# Mutations in an antibody Fv modelled against dephospho-CoA kinase

The binder covered a mixed surface of helices, strands and loops on dephospho-CoA kinase from Candidatus Marinimicrobia, where acidic side chains lie among aromatic and small nonpolar ones. All structures and outcomes described here were computed, and none was measured in the laboratory.

Target sequence: MPNYFFYMFKLGVTGSIGAGKSAASQRLVERGALVSNSDDVAKSILFSDRSILEQLLHYFGSKILDTATGKLDSKNLAAAAFQNPSHQAFLNQLLHPKVREATRQRMLLAMNEGVKLFVVDAPLIFETGLNAELDAVLVVTAPKEIRQQRVFDRSGISPEDFIARDNLQWPEVQKVAAADYVVVNDGTKENLYRRIDAIFDQLPI

Starting Fv: VH: QVQLVQSGAEVKKPGASVKVSCKASGYTFMDADIHWVRQAPGQGLEWMGRIKLRVNFIKYAPRLQDRVTMTRDTSTSTVYMELSSLRSEDTAVYYCASQDEDNIYWGQGTTVTVSS VL: DVVMTQSPLSLPVTLGQPASISCKSSQSLEGLDGKNQLNWFQQRPGQSPRRLIYQGSNRAPGVPDRFSGSGSGTDFTLKISRVEAEDVGVYYCLQDLSSKLLFGQGTRLEIK

Modelled complex:
Amino acid sequence: MPNYFFYMFKLGVTGSIGAGKSAASQRLVERGALVSNSDDVAKSILFSDRSILEQLLHYFGSKILDTATGKLDSKNLAAAAFQNPSHQAFLNQLLHPKVREATRQRMLLAMNEGVKLFVVDAPLIFETGLNAELDAVLVVTAPKEIRQQRVFDRSGISPEDFIARDNLQWPEVQKVAAADYVVVNDGTKENLYRRIDAIFDQLPI
Amino acid sequence: QVQLVQSGAEVKKPGASVKVSCKASGYTFMDADIHWVRQAPGQGLEWMGRIKLRVNFIKYAPRLQDRVTMTRDTSTSTVYMELSSLRSEDTAVYYCASQDEDNIYWGQGTTVTVSS
Amino acid sequence: DVVMTQSPLSLPVTLGQPASISCKSSQSLEGLDGKNQLNWFQQRPGQSPRRLIYQGSNRAPGVPDRFSGSGSGTDFTLKISRVEAEDVGVYYCLQDLSSKLLFGQGTRLEIK
């Protein structure tokens, strides 16, 4: 392999629950980015790392398993973790170091393959300090009422559960203050894409 | 190890521009972020902006973004900061600072005086 | 942005007496690696800033042991056990976690 600099730009994409970060990331894929979704990375770790599974079983008990298969059930794990902040803190502390390391390995592979834009799509970029390993962070925003309706339409999540999940993240204004780019997703998908494209065109790629 | 040597003192009239250089020596030049920070007489440190040298990605402080330009010259391992439309309030010592994973290193400072 | 608040802003001290400077952050400065991304810098009159403390509590090479840092998360303290004449200057806490250099307002230490 030649000893050139690899000029891969590392962009974080984040946003409050229901803001539409996945749609923003999908548009970046269509523009040629390689996206690593941190929720997918976490899921991969949960199903492949035996030490992690054993620690989860010790903490949460067998209720996190599918009774028919005996395998980890992601819906049951989420229900157990969202019972209170301490359960969520345990899950996050257990997973975040592994997710961060797996994401670094994906970055190294992408850089060696000549990828120009690598995107980390994650809900807790600022809360975990991951932004320190990125070149920039894009925050996707939307009014809380719109975000709540989108989450309800998508998943049936109650207003109470939406508020509980939203409160586990930084307030949106704080994310906006820390962001390099902000996109408001309060309209159509086409409007979102236009705004994402404008940002993409500014990147030094 | 990065070492930062800045250009000499400047005296300017209001409305002029100043361009301060910061020459880095060290194997890790392209792996560093270079910040520009200024300090008016008797005042605290004010962050002006940063260039991520690896990707040539620049972020300016919002207060200054209309008047400041940062550039790099990779062939001479030099970073430049240019401030235009100078005012007396721009009188300050201007520092470049190199940030890598473990350390923050400061240049010696460049005094810019803006006077009629 | 993360807001860094120092207190006091002015600190007159008698030679040989202790000094203490507080720095509070609006956000935890603990990175994913468990290290606190908080530095203390000293700026003597007419000089560039000099690092005293890194990662909240580690003394930089060559810094006298009368300087110590403590704290974690959002609350940090710089202490000087016995102030000497050469300690006159301005002390800054500095956060470097968020890709900017974010400074406290500075604490001017003077001998009274």

Residues are numbered sequentially along each chain, not by an antibody scheme. Binder residues are marked VH or VL, and unmarked residues belong to the target.

In the starting model, CDR-H2 supplied most of the interface. VH R54 and VH K59 formed salt bridges with D135 and D180, respectively, while VH V55 and VH F57 lay against F9. CDR-L1 reached T128 and Q174. Each candidate was compared with the parent sequence, meaning the best design up to that point.

## N to F at VH position 56

VH N56, in CDR-H2, only grazed P204. With phenylalanine there, predicted affinity decreased sharply, and the mutation was discarded. The Fv could no longer be placed reliably on the target. The loop may need a small or polar residue here, although so slight a contact does not explain the loss.

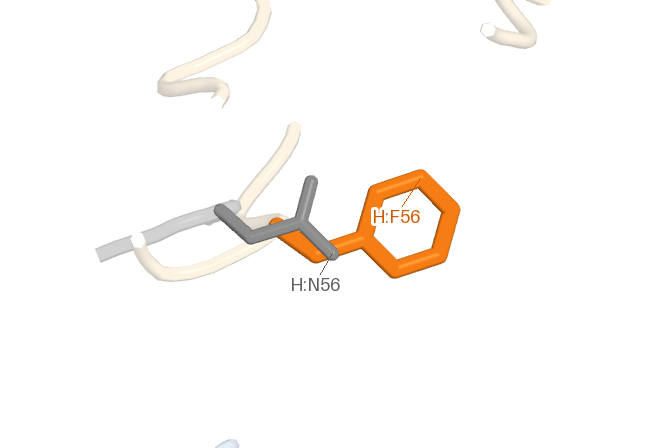
N to F at VH position 56, with no target residue near enough to draw; close-ups show the old side chain in gray, the new one in orange and target residues in blue. Here and below, any dashes link polar atoms that lie close in one sampled model; the text counts only contacts that most of the models share.

## Q to L at VL position 27

VL Q27, in CDR-L1, lay against Q174 and hydrogen-bonded to it. Leucine increased predicted affinity, and this candidate became the parent sequence. It kept the packing without the hydrogen bond, while VL L32 gained a backbone-to-backbone hydrogen bond with E127. The benefit may have come from how the loop settled.

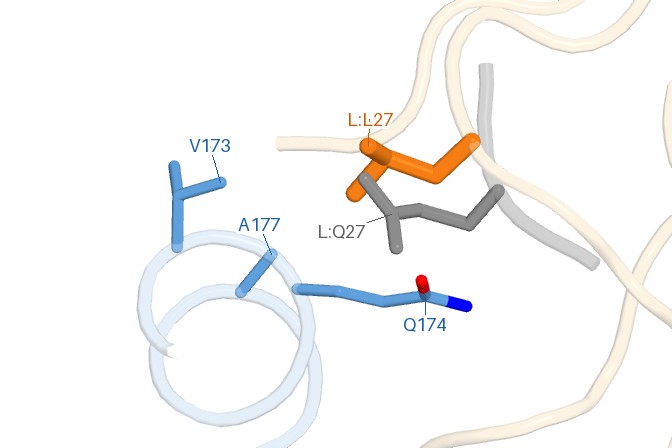
Q to L at VL position 27 beside V173, Q174 and A177, with the old binder laid onto the new pose.

## F to V at VH position 57, G to L at VL position 31 and K to R at VL position 100

VH F57 rested against F9, D135, A136, Y181 and P204. VL G31 brushed E127, and VL K100, in CDR-L3, had no lasting contact. Predicted affinity increased, and all three mutations were carried forward.

VH V57 touched F9 and D180, VL L31 covered T128 and G129, and VL R100 reached A177 and A178. VH R50 took over the D180 salt bridge from VH K59, and VH R54 lost its hydrogen bond to the M8 backbone. Broader light-chain contact plausibly helped, but no single mutation could be credited.

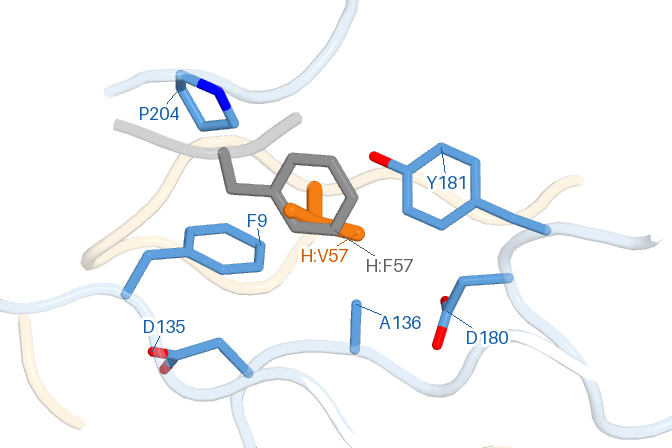
F to V at VH position 57, with F9, D135, A136, D180, Y181 and P204.

## L to E at VL position 97

VL L97, in CDR-L3, leaned on W170. Glutamate left predicted affinity essentially unchanged and was not adopted. Its backbone hydrogen-bonded to N131, VL S98 met A132, and VL S99 bonded to the A178 backbone. Other light-chain contacts with W170, A177 and A178 disappeared, so gains and losses may have cancelled.

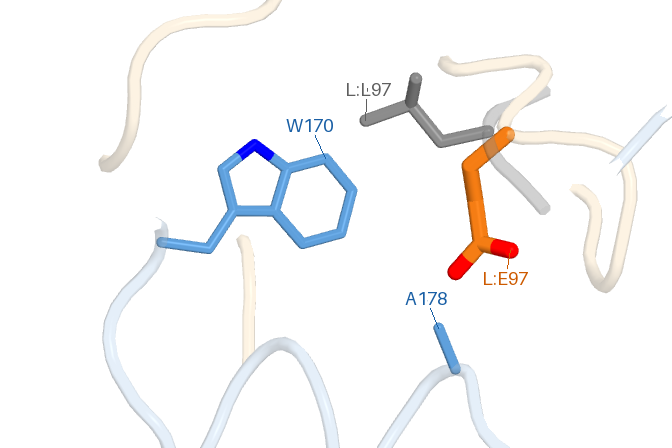
L to E at VL position 97, with W170 and A178.

## V to W at VH position 55, L to R at VL position 32 and S to L at VL position 98

VH V55 contacted Y7, F9 and D135, and VL S98 touched A178. VL L32 lay against N92, H96, E127 and T128. Together the mutations decreased predicted affinity, and the parent sequence stood.

All three larger residues found new partners: VH W55 reached M8 and P204 and hydrogen-bonded to D135, VL R32 reached L124 and the L168 backbone, and VL L98 met W170. However, VH R54 lost its salt bridge with D135, which may have outweighed these additions.

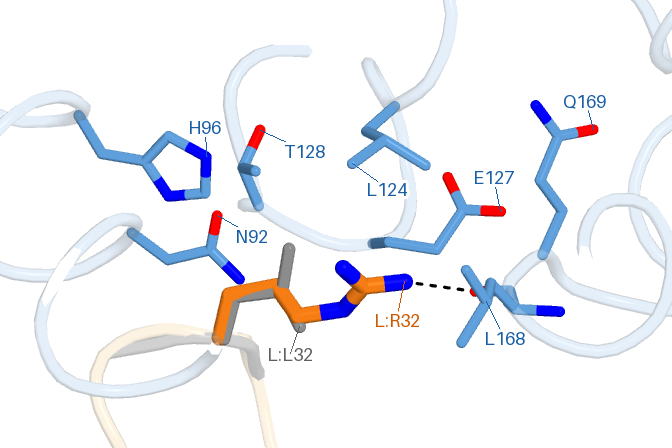
L to R at VL position 32, with nearby residues including L124, E127, T128 and L168.

## R to K at VH position 50

VH R50 formed a salt bridge with D180. A large decrease in predicted affinity followed its replacement, so arginine stayed. Lysine held no steady contact, and VH V57 and VH K59 lost their packing against D180 and A178, respectively. Because the charge was conserved, the reach and broad hydrogen-bonding group of arginine were probably what mattered.

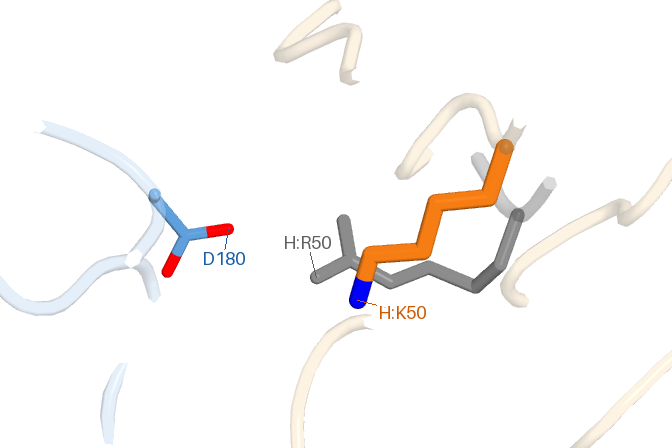
R to K at VH position 50, with D180.

## I to M at VH position 34, L to V at VH position 53 and L to Q at VL position 27

Neither VH I34 nor VH L53 engaged the target consistently, whereas VL L27 touched W170 and Q174. Predicted affinity stayed about level, and the candidate was set aside. The new VH residues also remained out of contact. VL Q27 kept only Q174, and VL L32 lost N92. Leucine at VL position 27 thus seemed dispensable in this background, unless the other mutations compensated.

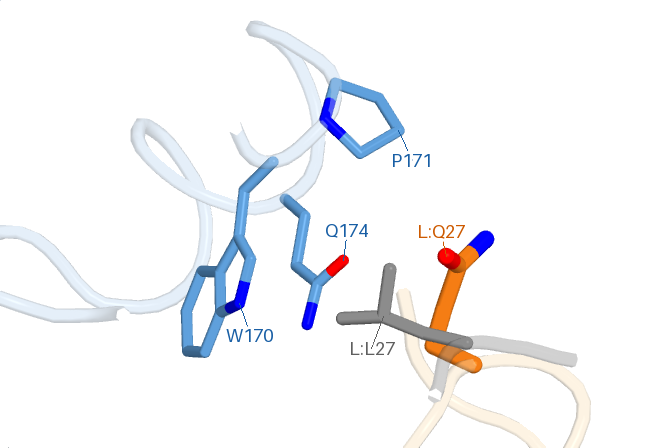
L to Q at VL position 27, with W170, P171 and Q174.

## V to I at VH position 55, L to I at VL position 97 and S to N at VL position 98

VH V55 sat against Y7, F9 and D135, VL L97 against W170, and VL S98 against A178. Predicted affinity decreased greatly, and none of the mutations was kept.

The Fv shifted on the target. VH I55 now contacted F9, D180, Y181 and P204, and both new VL residues touched W170. VH K52 gained a salt bridge with D180, but VH V57 left F9 and VH K59 lost its packing against A178. The shifted pose presumably fitted less well, though the mutation responsible was not isolated.

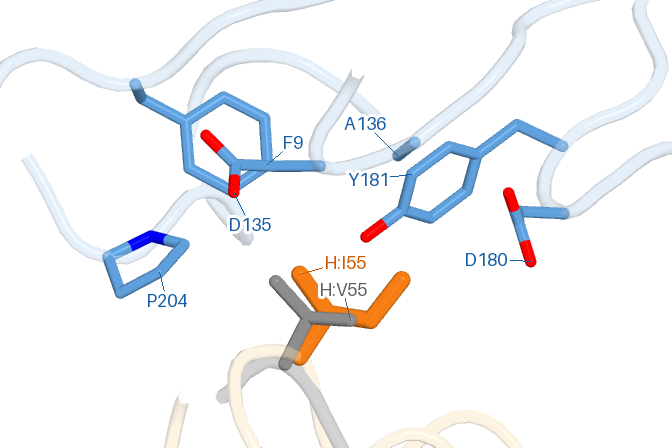
V to I at VH position 55 among F9, D135, D180, Y181 and P204, with the old binder laid onto the new pose.

## D to S at VH position 100, L to Q at VL position 27 and L to E at VL position 97

VH D100, in CDR-H3, had no persistent contact. Both VL leucines touched W170, and VL L27 also met Q174. This combination increased predicted affinity and became the parent sequence.

VL Q27 lay against P171 and Q174, and VL V2 also reached Q174. The earlier CDR-L3 arrangement returned, with VL E97 bonded to N131, VL S98 against A132 and VL S99 bonded to A178. VH S100 stayed out of contact. Removing a negative charge may have helped against this acidic surface, since the VL mutations had brought no gain in earlier candidates, but the serine was never tried alone.

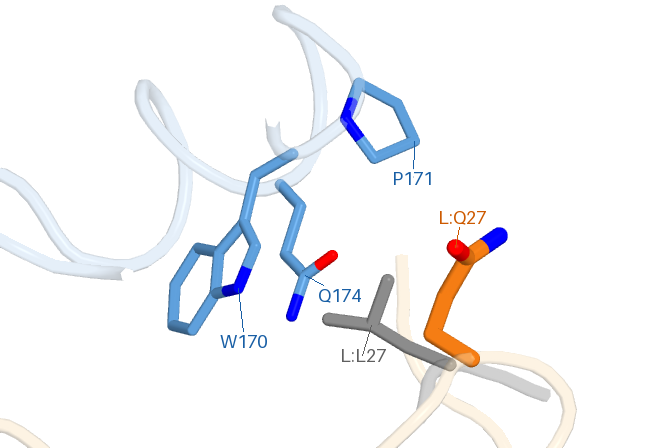
L to Q at VL position 27, with W170, P171 and Q174.

## K to Y at VH position 52

VH K52, in CDR-H2, rested against D135. Tyrosine caused a steep decrease in predicted affinity and was rejected. No dependable model of the complex emerged. A flexible, positive side chain probably suited the space near D135 and D180 better than a rigid, neutral ring.

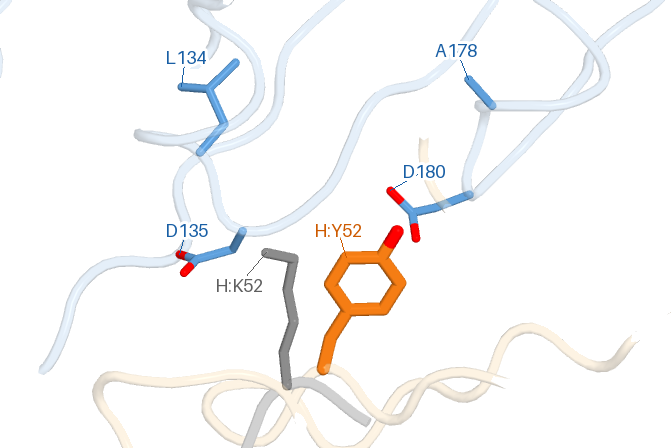
K to Y at VH position 52 near L134, D135, A178 and D180, with the variant laid onto the earlier design's pose.

## S to G at VL position 99

VL S99 hydrogen-bonded to the backbone of A178. Predicted affinity decreased with glycine, so serine was retained. Glycine made no lasting contact, and the lost hydroxyl, perhaps together with a looser loop, was the likely cause.

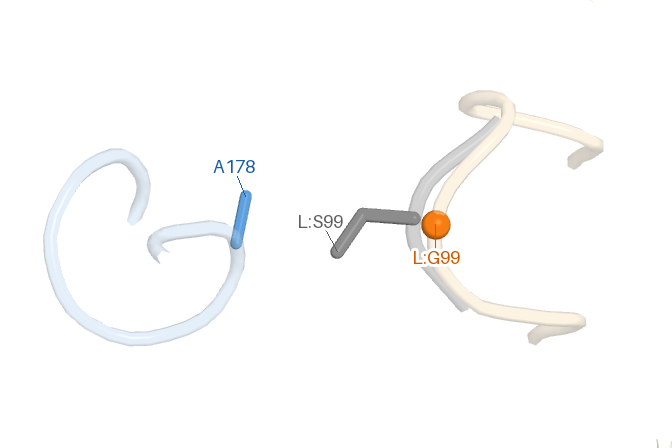
S to G at VL position 99, with A178.

## V to D at VH position 57, S to D at VL position 99 and R to K at VL position 100

VH V57 touched F9, VL S99 bonded to A178, and VL R100 lay against A177. The candidate was dropped after a large decrease in predicted affinity. Its position on the target was too uncertain to assign contacts. New carboxylates near F9, D135 and D180 could have been repelled or poorly solvated, but the three effects could not be separated.

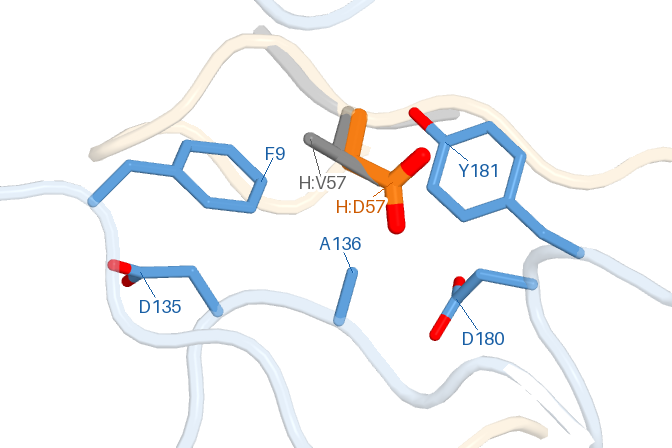
V to D at VH position 57 near F9, D135, D180 and Y181, with the variant laid onto the earlier design's pose.

## Q to Y at VL position 27, L to V at VL position 31 and R to I at VL position 100

VL Q27 contacted P171 and Q174, VL L31 covered T128 and G129, and VL R100 touched A177. Predicted affinity decreased markedly, leaving the parent sequence in place.

VL Y27 and VL I100 kept the same partners, but the shorter VL V31 only skimmed F126, E127 and G129. CDR-L3 lost its contacts with N131 and A132, while VH K52 gained bonds to D180 and the D135 backbone. A weakened light-chain fit was a plausible cause.

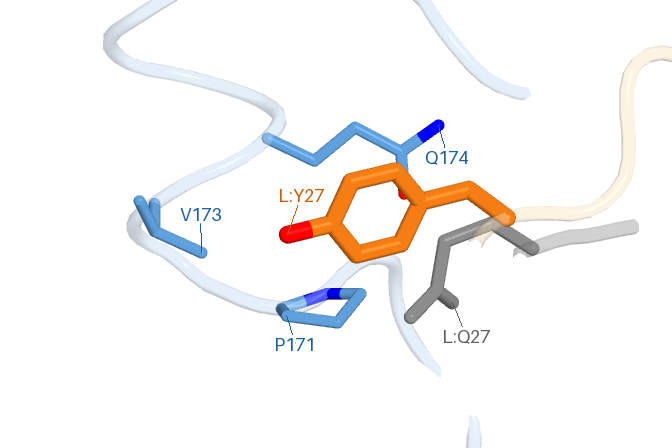
Q to Y at VL position 27, with P171, V173 and Q174.

## L to R at VL position 31

VL L31 lay over T128 and G129. Arginine decreased predicted affinity and was not retained. It preserved both contacts but brought its positive charge close to the target's own R100, suggesting that repulsion was the cost.

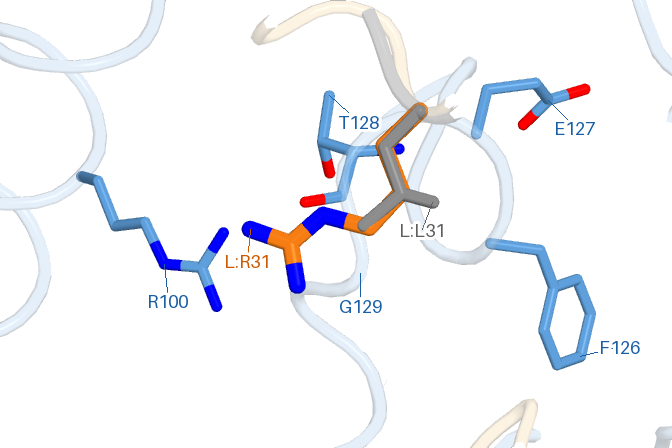
L to R at VL position 31, with target residues R100, F126, E127, T128 and G129.

## R to G at VL position 100

VL R100 rested against A177. With glycine came a decrease in predicted affinity, and arginine remained. The A177 contact vanished, and a hydrogen bond from VL S98 to N131 replaced the one from VL E97. The long side chain may have both covered A177 and steadied CDR-L3.

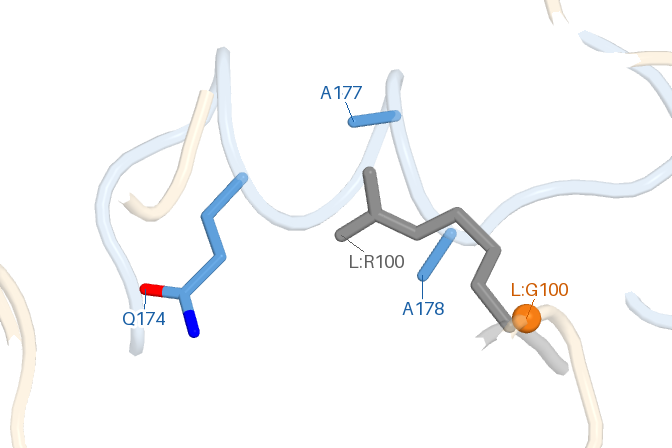
R to G at VL position 100, with Q174, A177 and A178.

## The final design and the preferences of the target

The best design was the last parent sequence: VH: QVQLVQSGAEVKKPGASVKVSCKASGYTFMDADIHWVRQAPGQGLEWMGRIKLRVNVIKYAPRLQDRVTMTRDTSTSTVYMELSSLRSEDTAVYYCASQSEDNIYWGQGTTVTVSS VL: DVVMTQSPLSLPVTLGQPASISCKSSQSLELLDGKNQLNWFQQRPGQSPRRLIYQGSNRAPGVPDRFSGSGSGTDFTLKISRVEAEDVGVYYCLQDESSRLLFGQGTRLEIK

It carried F to V at position 57 and D to S at position 100 in VH, and G to L at position 31, L to E at position 97 and K to R at position 100 in VL. VL position 27 had returned to glutamine. Predicted affinity had increased greatly over the start, and the interface was modelled with confidence.

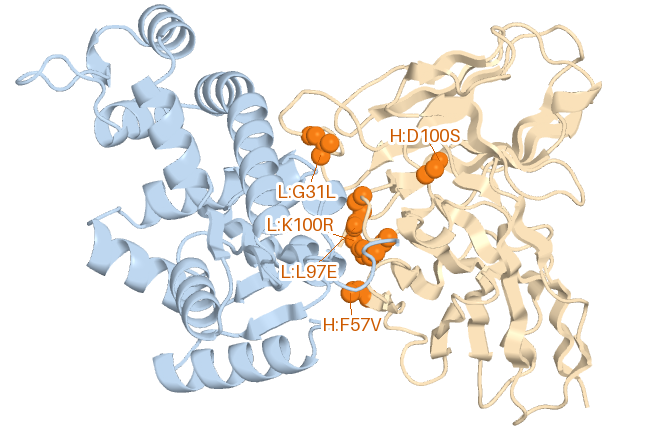
The whole final complex, with the target in pale blue, the binder in pale orange and side chains that differ from the start as orange spheres.

The predictions favored positive CDR-H2 side chains facing D135 and D180, particularly arginine at VH position 50 and lysine at VH position 52. VH R54 bridged to D135 and VH K59 bonded to the backbone of A177 and A179, although neither was varied. Valines at VH positions 55 and 57 covered F9 in the best design.

In VL, the models favored leucine at position 31 over T128 and G129, serine at position 99 for the A178 backbone, and arginine at position 100 against A177. The backbones of VL L32 and VL E97 added hydrogen bonds to E127 and N131, and VL position 27 accepted either glutamine or leucine beside Q174.

The predictions disfavored aromatic replacements at VH positions 52 and 56, lysine at VH position 50, positive charge near the target's R100, and glycine at VL positions 99 and 100. On the weaker evidence of combined mutations, they also argued against larger residues at VH position 55 and aspartate at VH position 57 or VL position 99.